The starting design is a 112-residue nanobody modelled against a cupredoxin from Pleosporales fungi. Nothing here has been tested at the bench: the structures and all changes in binding come from computation.

The target sequence: MFSSTLVALAALPLAFAQYYPQANATSTYAPSASGTAAPAVQTVTVGLGGLIFTPDTIHAKAGEKIAFEFYPKNHSVVQADFDNPCNPSDNAIFSGFFPTTAPGPNEKTFEITVKDDKPIWLYCAALLPSPHCAQGMVAVINPP

The starting nanobody: EVQLVESGGGLVQAGGSLRLSCVASGITLSSDWVAWYRQPPGNERDWVATIGGSKKFYADSVKGRFTVSRDNAKNTLYLQMNSLEPEDTATYYCWDALYEIWGQGTLVTVSS

Co-folded model of the target and the binder:
Amino acid sequence: MFSSTLVALAALPLAFAQYYPQANATSTYAPSASGTAAPAVQTVTVGLGGLIFTPDTIHAKAGEKIAFEFYPKNHSVVQADFDNPCNPSDNAIFSGFFPTTAPGPNEKTFEITVKDDKPIWLYCAALLPSPHCAQGMVAVINPP
Amino acid sequence: EVQLVESGGGLVQAGGSLRLSCVASGITLSSDWVAWYRQPPGNERDWVATIGGSKKFYADSVKGRFTVSRDNAKNTLYLQMNSLEPEDTATYYCWDALYEIWGQGTLVTVSS
Repeated sequence: MFSSTLVALAALPLAFAQYYPQANATSTYAPSASGTAAPAVQTVTVGLGGLIFTPDTIHAKAGEKIAFEFYPKNHSVVQADFDNPCNPSDNAIFSGFFPTTAPGPNEKTFEITVKDDKPIWLYCAALLPSPHCAQGMVAVINPP
Repeated sequence: EVQLVESGGGLVQAGGSLRLSCVASGITLSSDWVAWYRQPPGNERDWVATIGGSKKFYADSVKGRFTVSRDNAKNTLYLQMNSLEPEDTATYYCWDALYEIWGQGTLVTVSS
């Protein structure tokens, strides 16, 4: 007599596909985004745990907002041109400097609204204890 | 012995103008990121304007009314404030990014 081995239907991988399906289709059924404030506000931490943006790669569609939260000791968000890093571009996005006492975050945030799908190159212009941009404190919105 | 000293604050009527100065000693302002901040009474310090390299940046609330400039020969940062409003009432501070130091502040009061 054969013994049948009943196997777990632990195959729920299809459920994961439903979380990813058509982000590129942009319909994330943001019906709330159809002119309402369901604006997907992404949060980027600046200086949490080191000289870093977290995340340092951001994807956002036109109209979406990105909020930067600042952590100790002193950080900024500055737009640069790709071929001239660590220097502000013409008409650059610039947050100002956010000196922040531990543990953070700073009570003030900096927010931008993404205008299109083109890349936006960002860095921190703070200089102490050594230049943050030279230490790799950079980010990109909508990398090519 | 690095020091930033602001001056030029005072009482002015709405619609008026003031020019603030920040004189630096012990450092050279010519190549650094330098900024103006302001602290309204009972509130936190807000960013106003910055010179970084050859670029100038302004907070939205002052854009078109305030102009930041630097005179390297006098080692001085300026803030020209035009079309002043009561909401511009604050103590104005100079700040230097390299040393991360503040000036003592100069009070601007805008009366209606």

Residues are numbered sequentially along each chain, not by an antibody scheme. The nanobody sits on a surface made mostly of loops, using both its CDRs and its framework. Its W33, W47, T50 and F57 gather around the target's F94, while W33, W95 and A97 meet the target's F97. Nearby, the binder's K55 and D46 form salt bridges with the target's D90 and K108, respectively.

Each mutant carries one substitution and is compared with the running best, initially this design.

## F57Q

The binder's F57, in CDR2, rests against the target's P88 and F94. Would you expect F57Q to bind less well than the running best?

Prediction: Yes, much weaker binding is expected. The model cannot place this mutant with confidence. A flexible, polar glutamine probably makes a poor substitute for a flat ring lying against proline and phenylalanine.

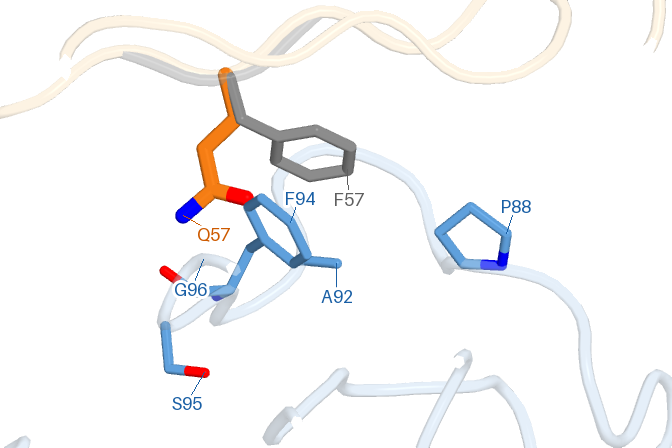
F57Q overlaid on the earlier pose near target P88, F94 and G96, with the old side chain gray, the new one orange and target residues blue. Here and below, any dashes link polar atoms that lie close in one sampled model; the text goes by what most predictions agree on, which may be fewer bonds.

## F57I

Isoleucine offers a branched hydrocarbon in place of the same ring beside target P88 and F94. How does F57I change binding?

Prediction: It erodes computed binding severely, and no reliable pose emerges. Being hydrophobic is apparently not enough here; the ring's size and shape seem to matter too.

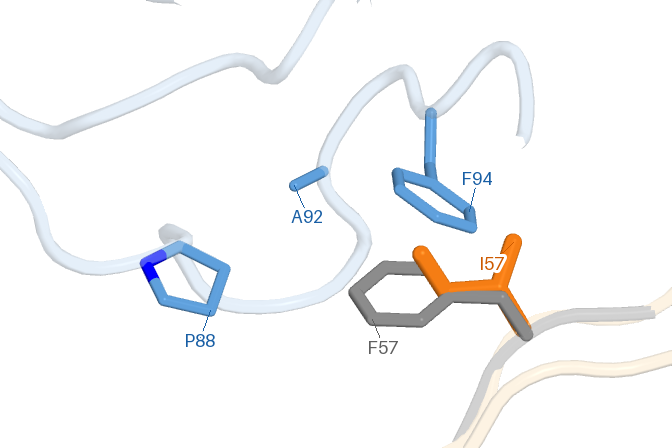
F57I overlaid on the earlier pose, beside target P88, A92 and F94.

## A97W

In CDR3, the binder's small A97 touches the target's F97. Does A97W make a better or a worse binder?

Prediction: A far worse one in the model, with no dependable placement on the target. Alanine already reaches the target's ring, so there may be no room for tryptophan.

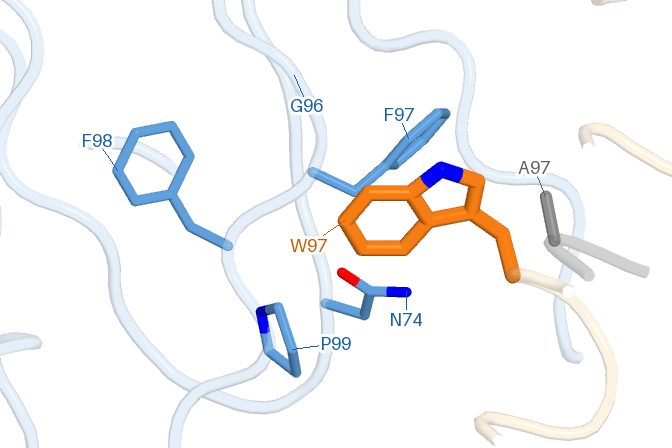
A97W with target N74, F97, F98 and P99.

## F57S

Serine replaces the CDR2 ring that contacts target P88 and F94 with a short, polar side chain. True or false: does F57S strengthen binding?

Prediction: False; predicted binding gets much weaker, and the pose is uncertain. Serine likely leaves most of the space filled by the ring empty.

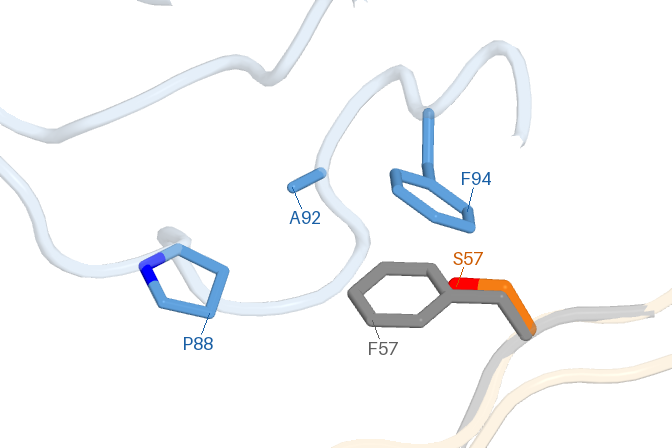
F57S overlaid on the earlier pose, near target P88, A92 and F94.

## W95V

The binder's W95, in CDR3, lies against target N74 and F97. Should we anticipate weaker binding from W95V?

Prediction: Yes, far weaker binding is anticipated. The model settles on no trustworthy arrangement. Valine is probably too short to span the surface that tryptophan covers.

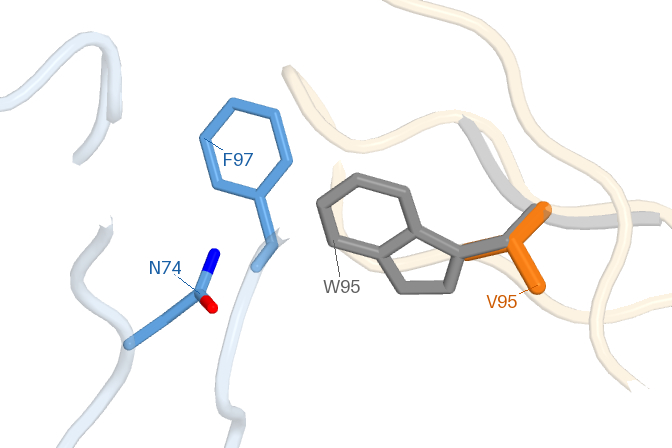
W95V overlaid on the earlier pose, with target N74 and F97.

## W33V

From CDR1, W33 reaches target V78, P88, F94, F97 and A125. What does W33V do to binding?

Prediction: It sharply reduces modelled binding and leaves the docking in doubt. Tryptophan bridges the target's F94 and F97 at the heart of the interface, something a small valine is unlikely to manage.

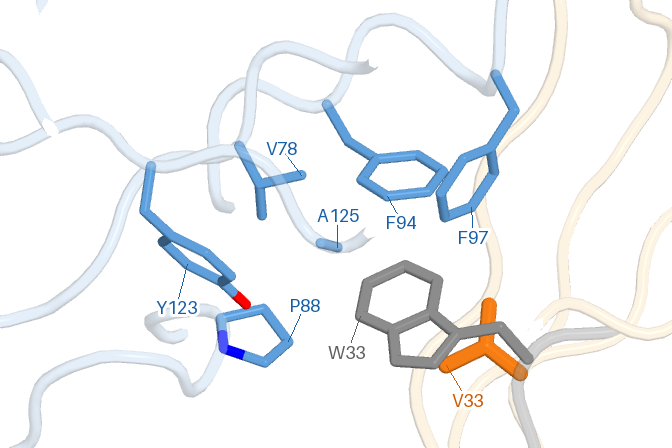
W33V among target V78, P88, F94, F97, Y123 and A125.

## K55I

The binder's K55, in CDR2, lies along target P88 and D90, hydrogen bonding to the P88 backbone and forming a salt bridge with D90. Is the K55I mutant a better or a worse binder?

Prediction: A worse binder, by the model's estimate. Isoleucine keeps the contact with P88 but loses both polar interactions, and the pose shifts. In the framework, Y37 and R45 lose their hydrogen bonds to target F97 and K108, while E44 trades an unfavorable approach to target E107 for a salt bridge with K108. Losing lysine's charged tip plausibly loosens an anchor, though the shift makes the cause hard to isolate.

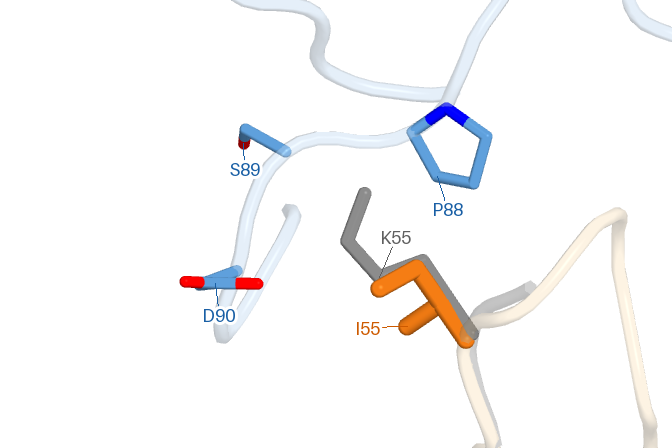
K55I near target P88, S89 and D90, with the old binder overlaid on the new pose.

## E100N

In CDR3, E100 hydrogen bonds to target N74 and nestles against both N74 and L128. True or false: does E100N improve binding?

Prediction: False; computed binding falls steeply, and no convincing pose is found. Asparagine can still form hydrogen bonds, but it is shorter and uncharged, so glutamate's reach, its charge or both may be needed.

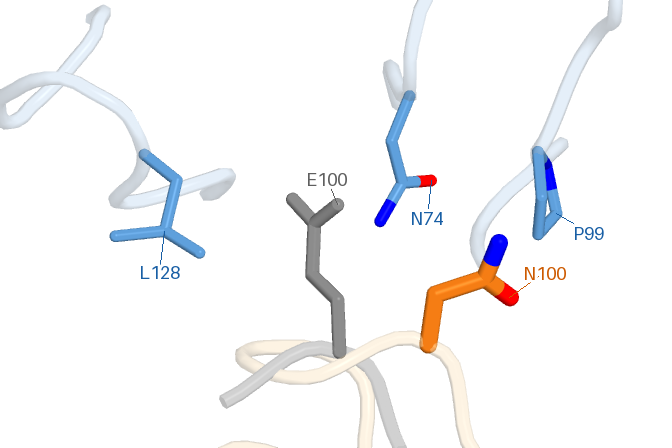
E100N with target N74, P99 and L128.

## F57K

Lysine brings a long chain and a positive charge to the spot where F57 meets target P88 and F94. Would you expect F57K to fall below the running best?

Prediction: Yes, far below it in predicted binding, again without a reliable pose. Glutamine, isoleucine, serine and lysine differ widely, but all lack an aromatic ring, which is the likeliest common cause.

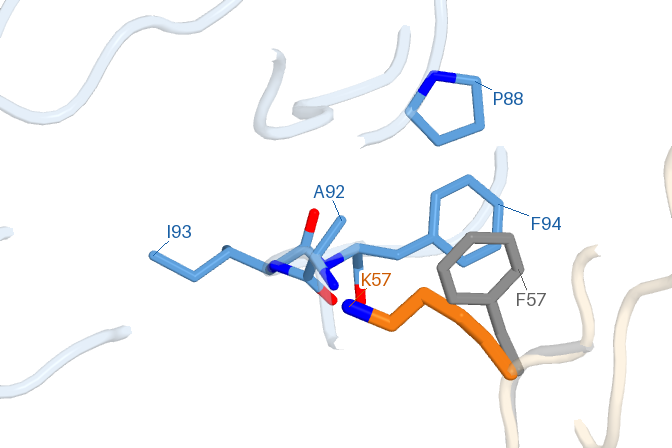
F57K overlaid on the earlier pose, near target P88, A92, I93 and F94.

## G53R

The binder's G53, in CDR2, has no consistent contact with the target. How does G53R affect binding?

Prediction: It boosts modelled binding, and G53R joins the running best. Arginine makes no lasting contact either. Elsewhere, W95 picks up target P99, W33 loses V78, and R45 loses its backbone hydrogen bond to K108. These contacts do not explain the gain, which may be an indirect effect on the loop.

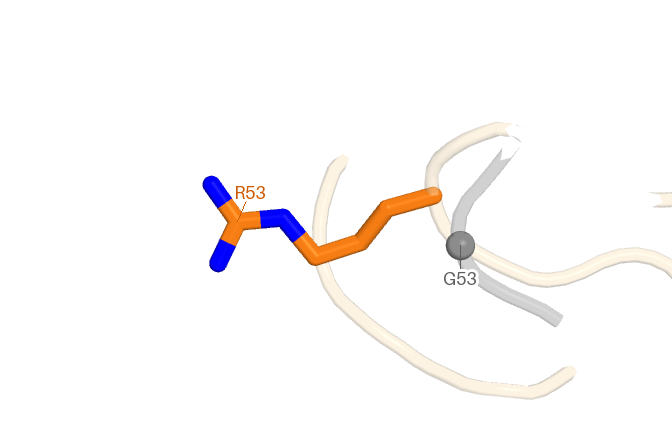
G53R, with no target residue close enough to be drawn.

## D32N

The binder's D32, next to W33 in CDR1, also lacks a regular partner on the target. Does D32N make the running best better or worse?

Prediction: A better binder is expected, so D32N is kept alongside G53R. Asparagine only grazes target L127, too lightly to account for much. Removing a negative charge near a hydrophobic leucine may be what helps.

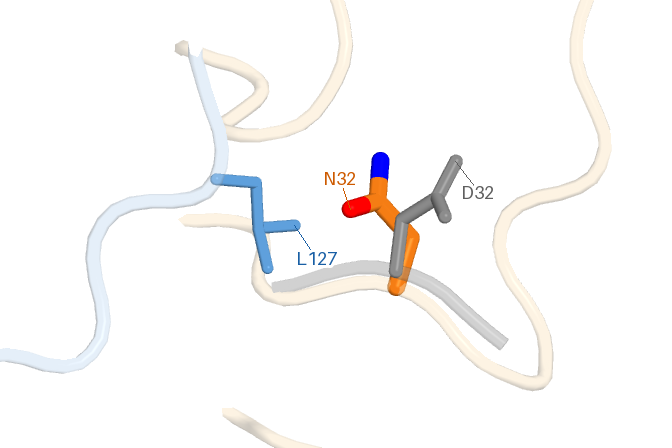
D32N beside target L127.

## G52Y

G52 is another CDR2 glycine with no persistent target contact. True or false: does G52Y strengthen binding?

Prediction: True, predicted binding improves greatly, and G52Y is carried forward with D32N and G53R. The new tyrosine lies against target P88, already flanked by the binder's W33, K55 and F57. Aromatic rings pair well with proline, and this one probably covers surface that glycine left open.

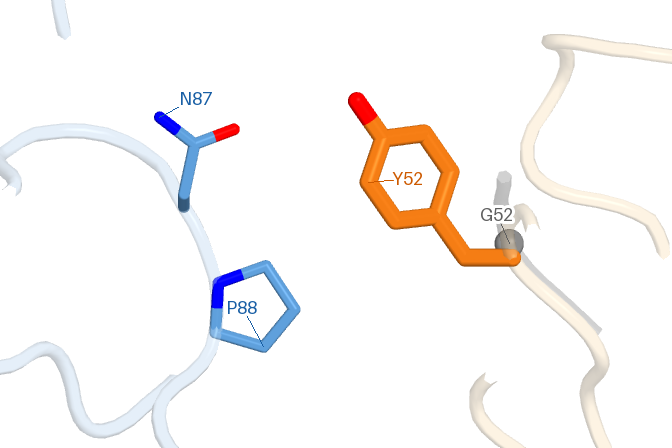
G52Y with target N87 and P88.

## F57Y

Tyrosine adds a hydroxyl to the F57 ring that sits on target P88 and F94. Would you anticipate weaker binding from F57Y?

Prediction: Yes, weaker binding is anticipated, and F57 stays. Tyrosine still touches both P88 and F94, so the contacts offer no clear explanation. Its hydroxyl may be awkward to accommodate. The drop is milder than with the nonaromatic substitutions, consistent with a preference for a ring, although those were made in the starting design.

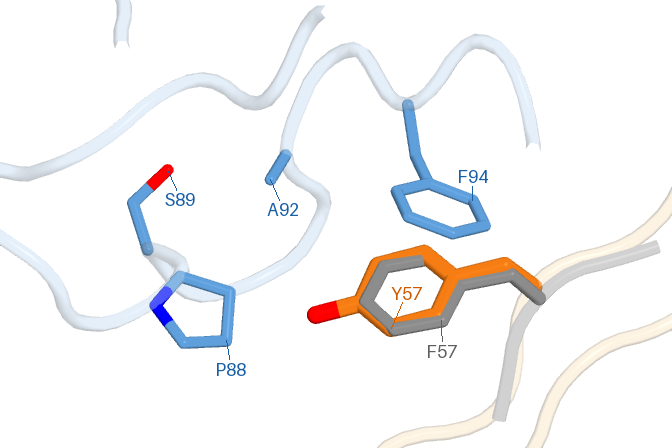
F57Y among target P88, S89, A92 and F94.

## T50E

The binder's T50, in CDR2, is tucked against target F94. What effect does T50E have on binding?

Prediction: It cuts computed binding heavily. Glutamate touches target F97 as well as F94, but the added contact probably comes at the price of burying a charge among aromatic rings with no partner to balance it.

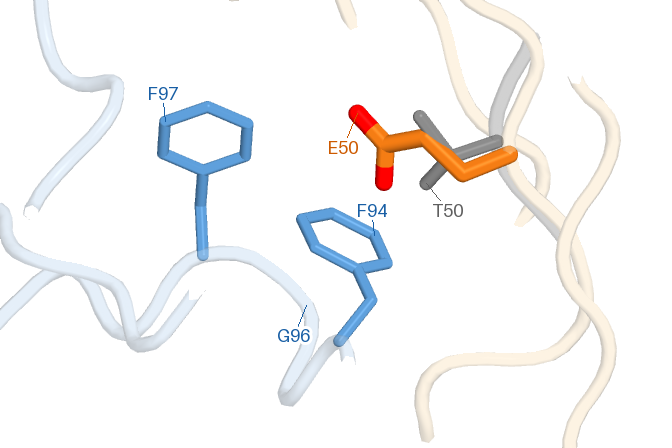
T50E with target F94, G96 and F97.

## W95L

Leucine puts a mid-sized hydrophobic side chain where the binder's W95 meets target N74 and F97. Does W95L give a better or a worse binder?

Prediction: A much worse one, according to the model. Leucine holds no stable contact with the target, and a firmer touch between binder L98 and target L127 does not compensate. Together with W95V, this suggests that the position needs the reach and broad face of tryptophan.

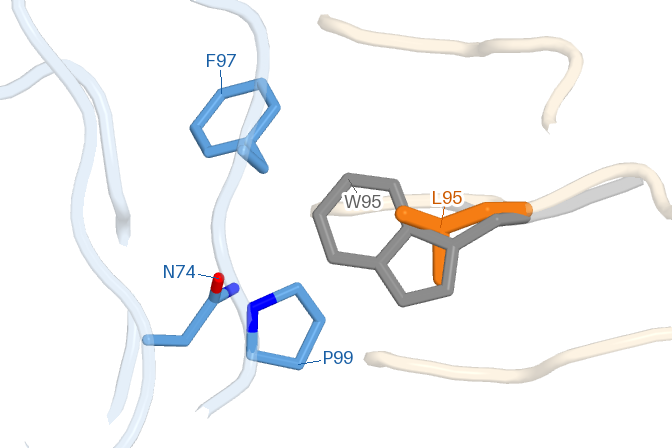
W95L near target N74, F97 and P99.

## L98V

In the running best, L98 of CDR3 only brushes target L127 and L128. True or false: does L98V strengthen binding?

Prediction: False; predicted binding is essentially unchanged, and L98 is retained. Valine skims the same leucines, suggesting that this peripheral position contributes little with either side chain.

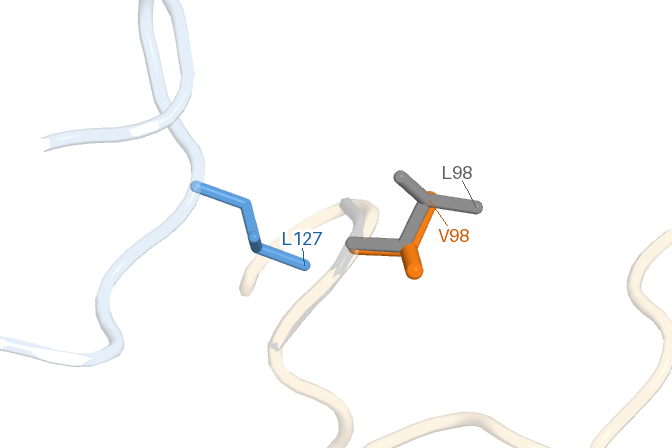
L98V beside target L127.

## What this target wants

The best design overall combines D32N, G52Y and G53R. It has a confidently modelled interface and is predicted to bind far better than the start.

Its sequence: EVQLVESGGGLVQAGGSLRLSCVASGITLSSNWVAWYRQPPGNERDWVATIYRSKKFYADSVKGRFTVSRDNAKNTLYLQMNSLEPEDTATYYCWDALYEIWGQGTLVTVSS

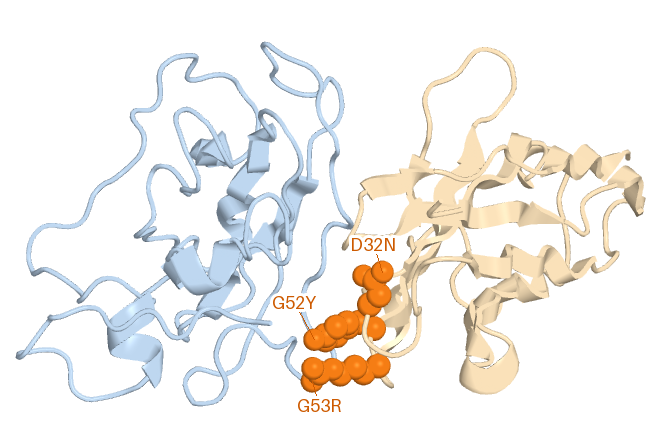
The whole final complex, with the target pale blue, the binder pale orange and the side chains that differ from the start as orange spheres.

The predictions favor an aromatic core over the target's P88, F94 and F97. On the binder, that means tryptophan at 33 and 95, phenylalanine at 57 in preference even to tyrosine, and a tyrosine at 52 to extend the cover over P88. Between the rings, they favor keeping the small, uncharged T50 and A97.

Around that core, the model prefers polar side chains long enough to reach their partners: K55 for target D90, and E100 for target N74. Framework residues Y37, D46 and W47 also contact the target, but were never varied. Asparagine at 32 and arginine at 53 are favored for less obvious reasons, and 98 accepts leucine or valine.

The predictions argue against replacing the core rings with nonaromatic side chains, adding bulk at 97, burying a charge at 50, or giving up the charged side chains at 55 and 100. Every predicted gain here comes from leaving the established contact residues in place and changing a nearby position that had no consistent contact.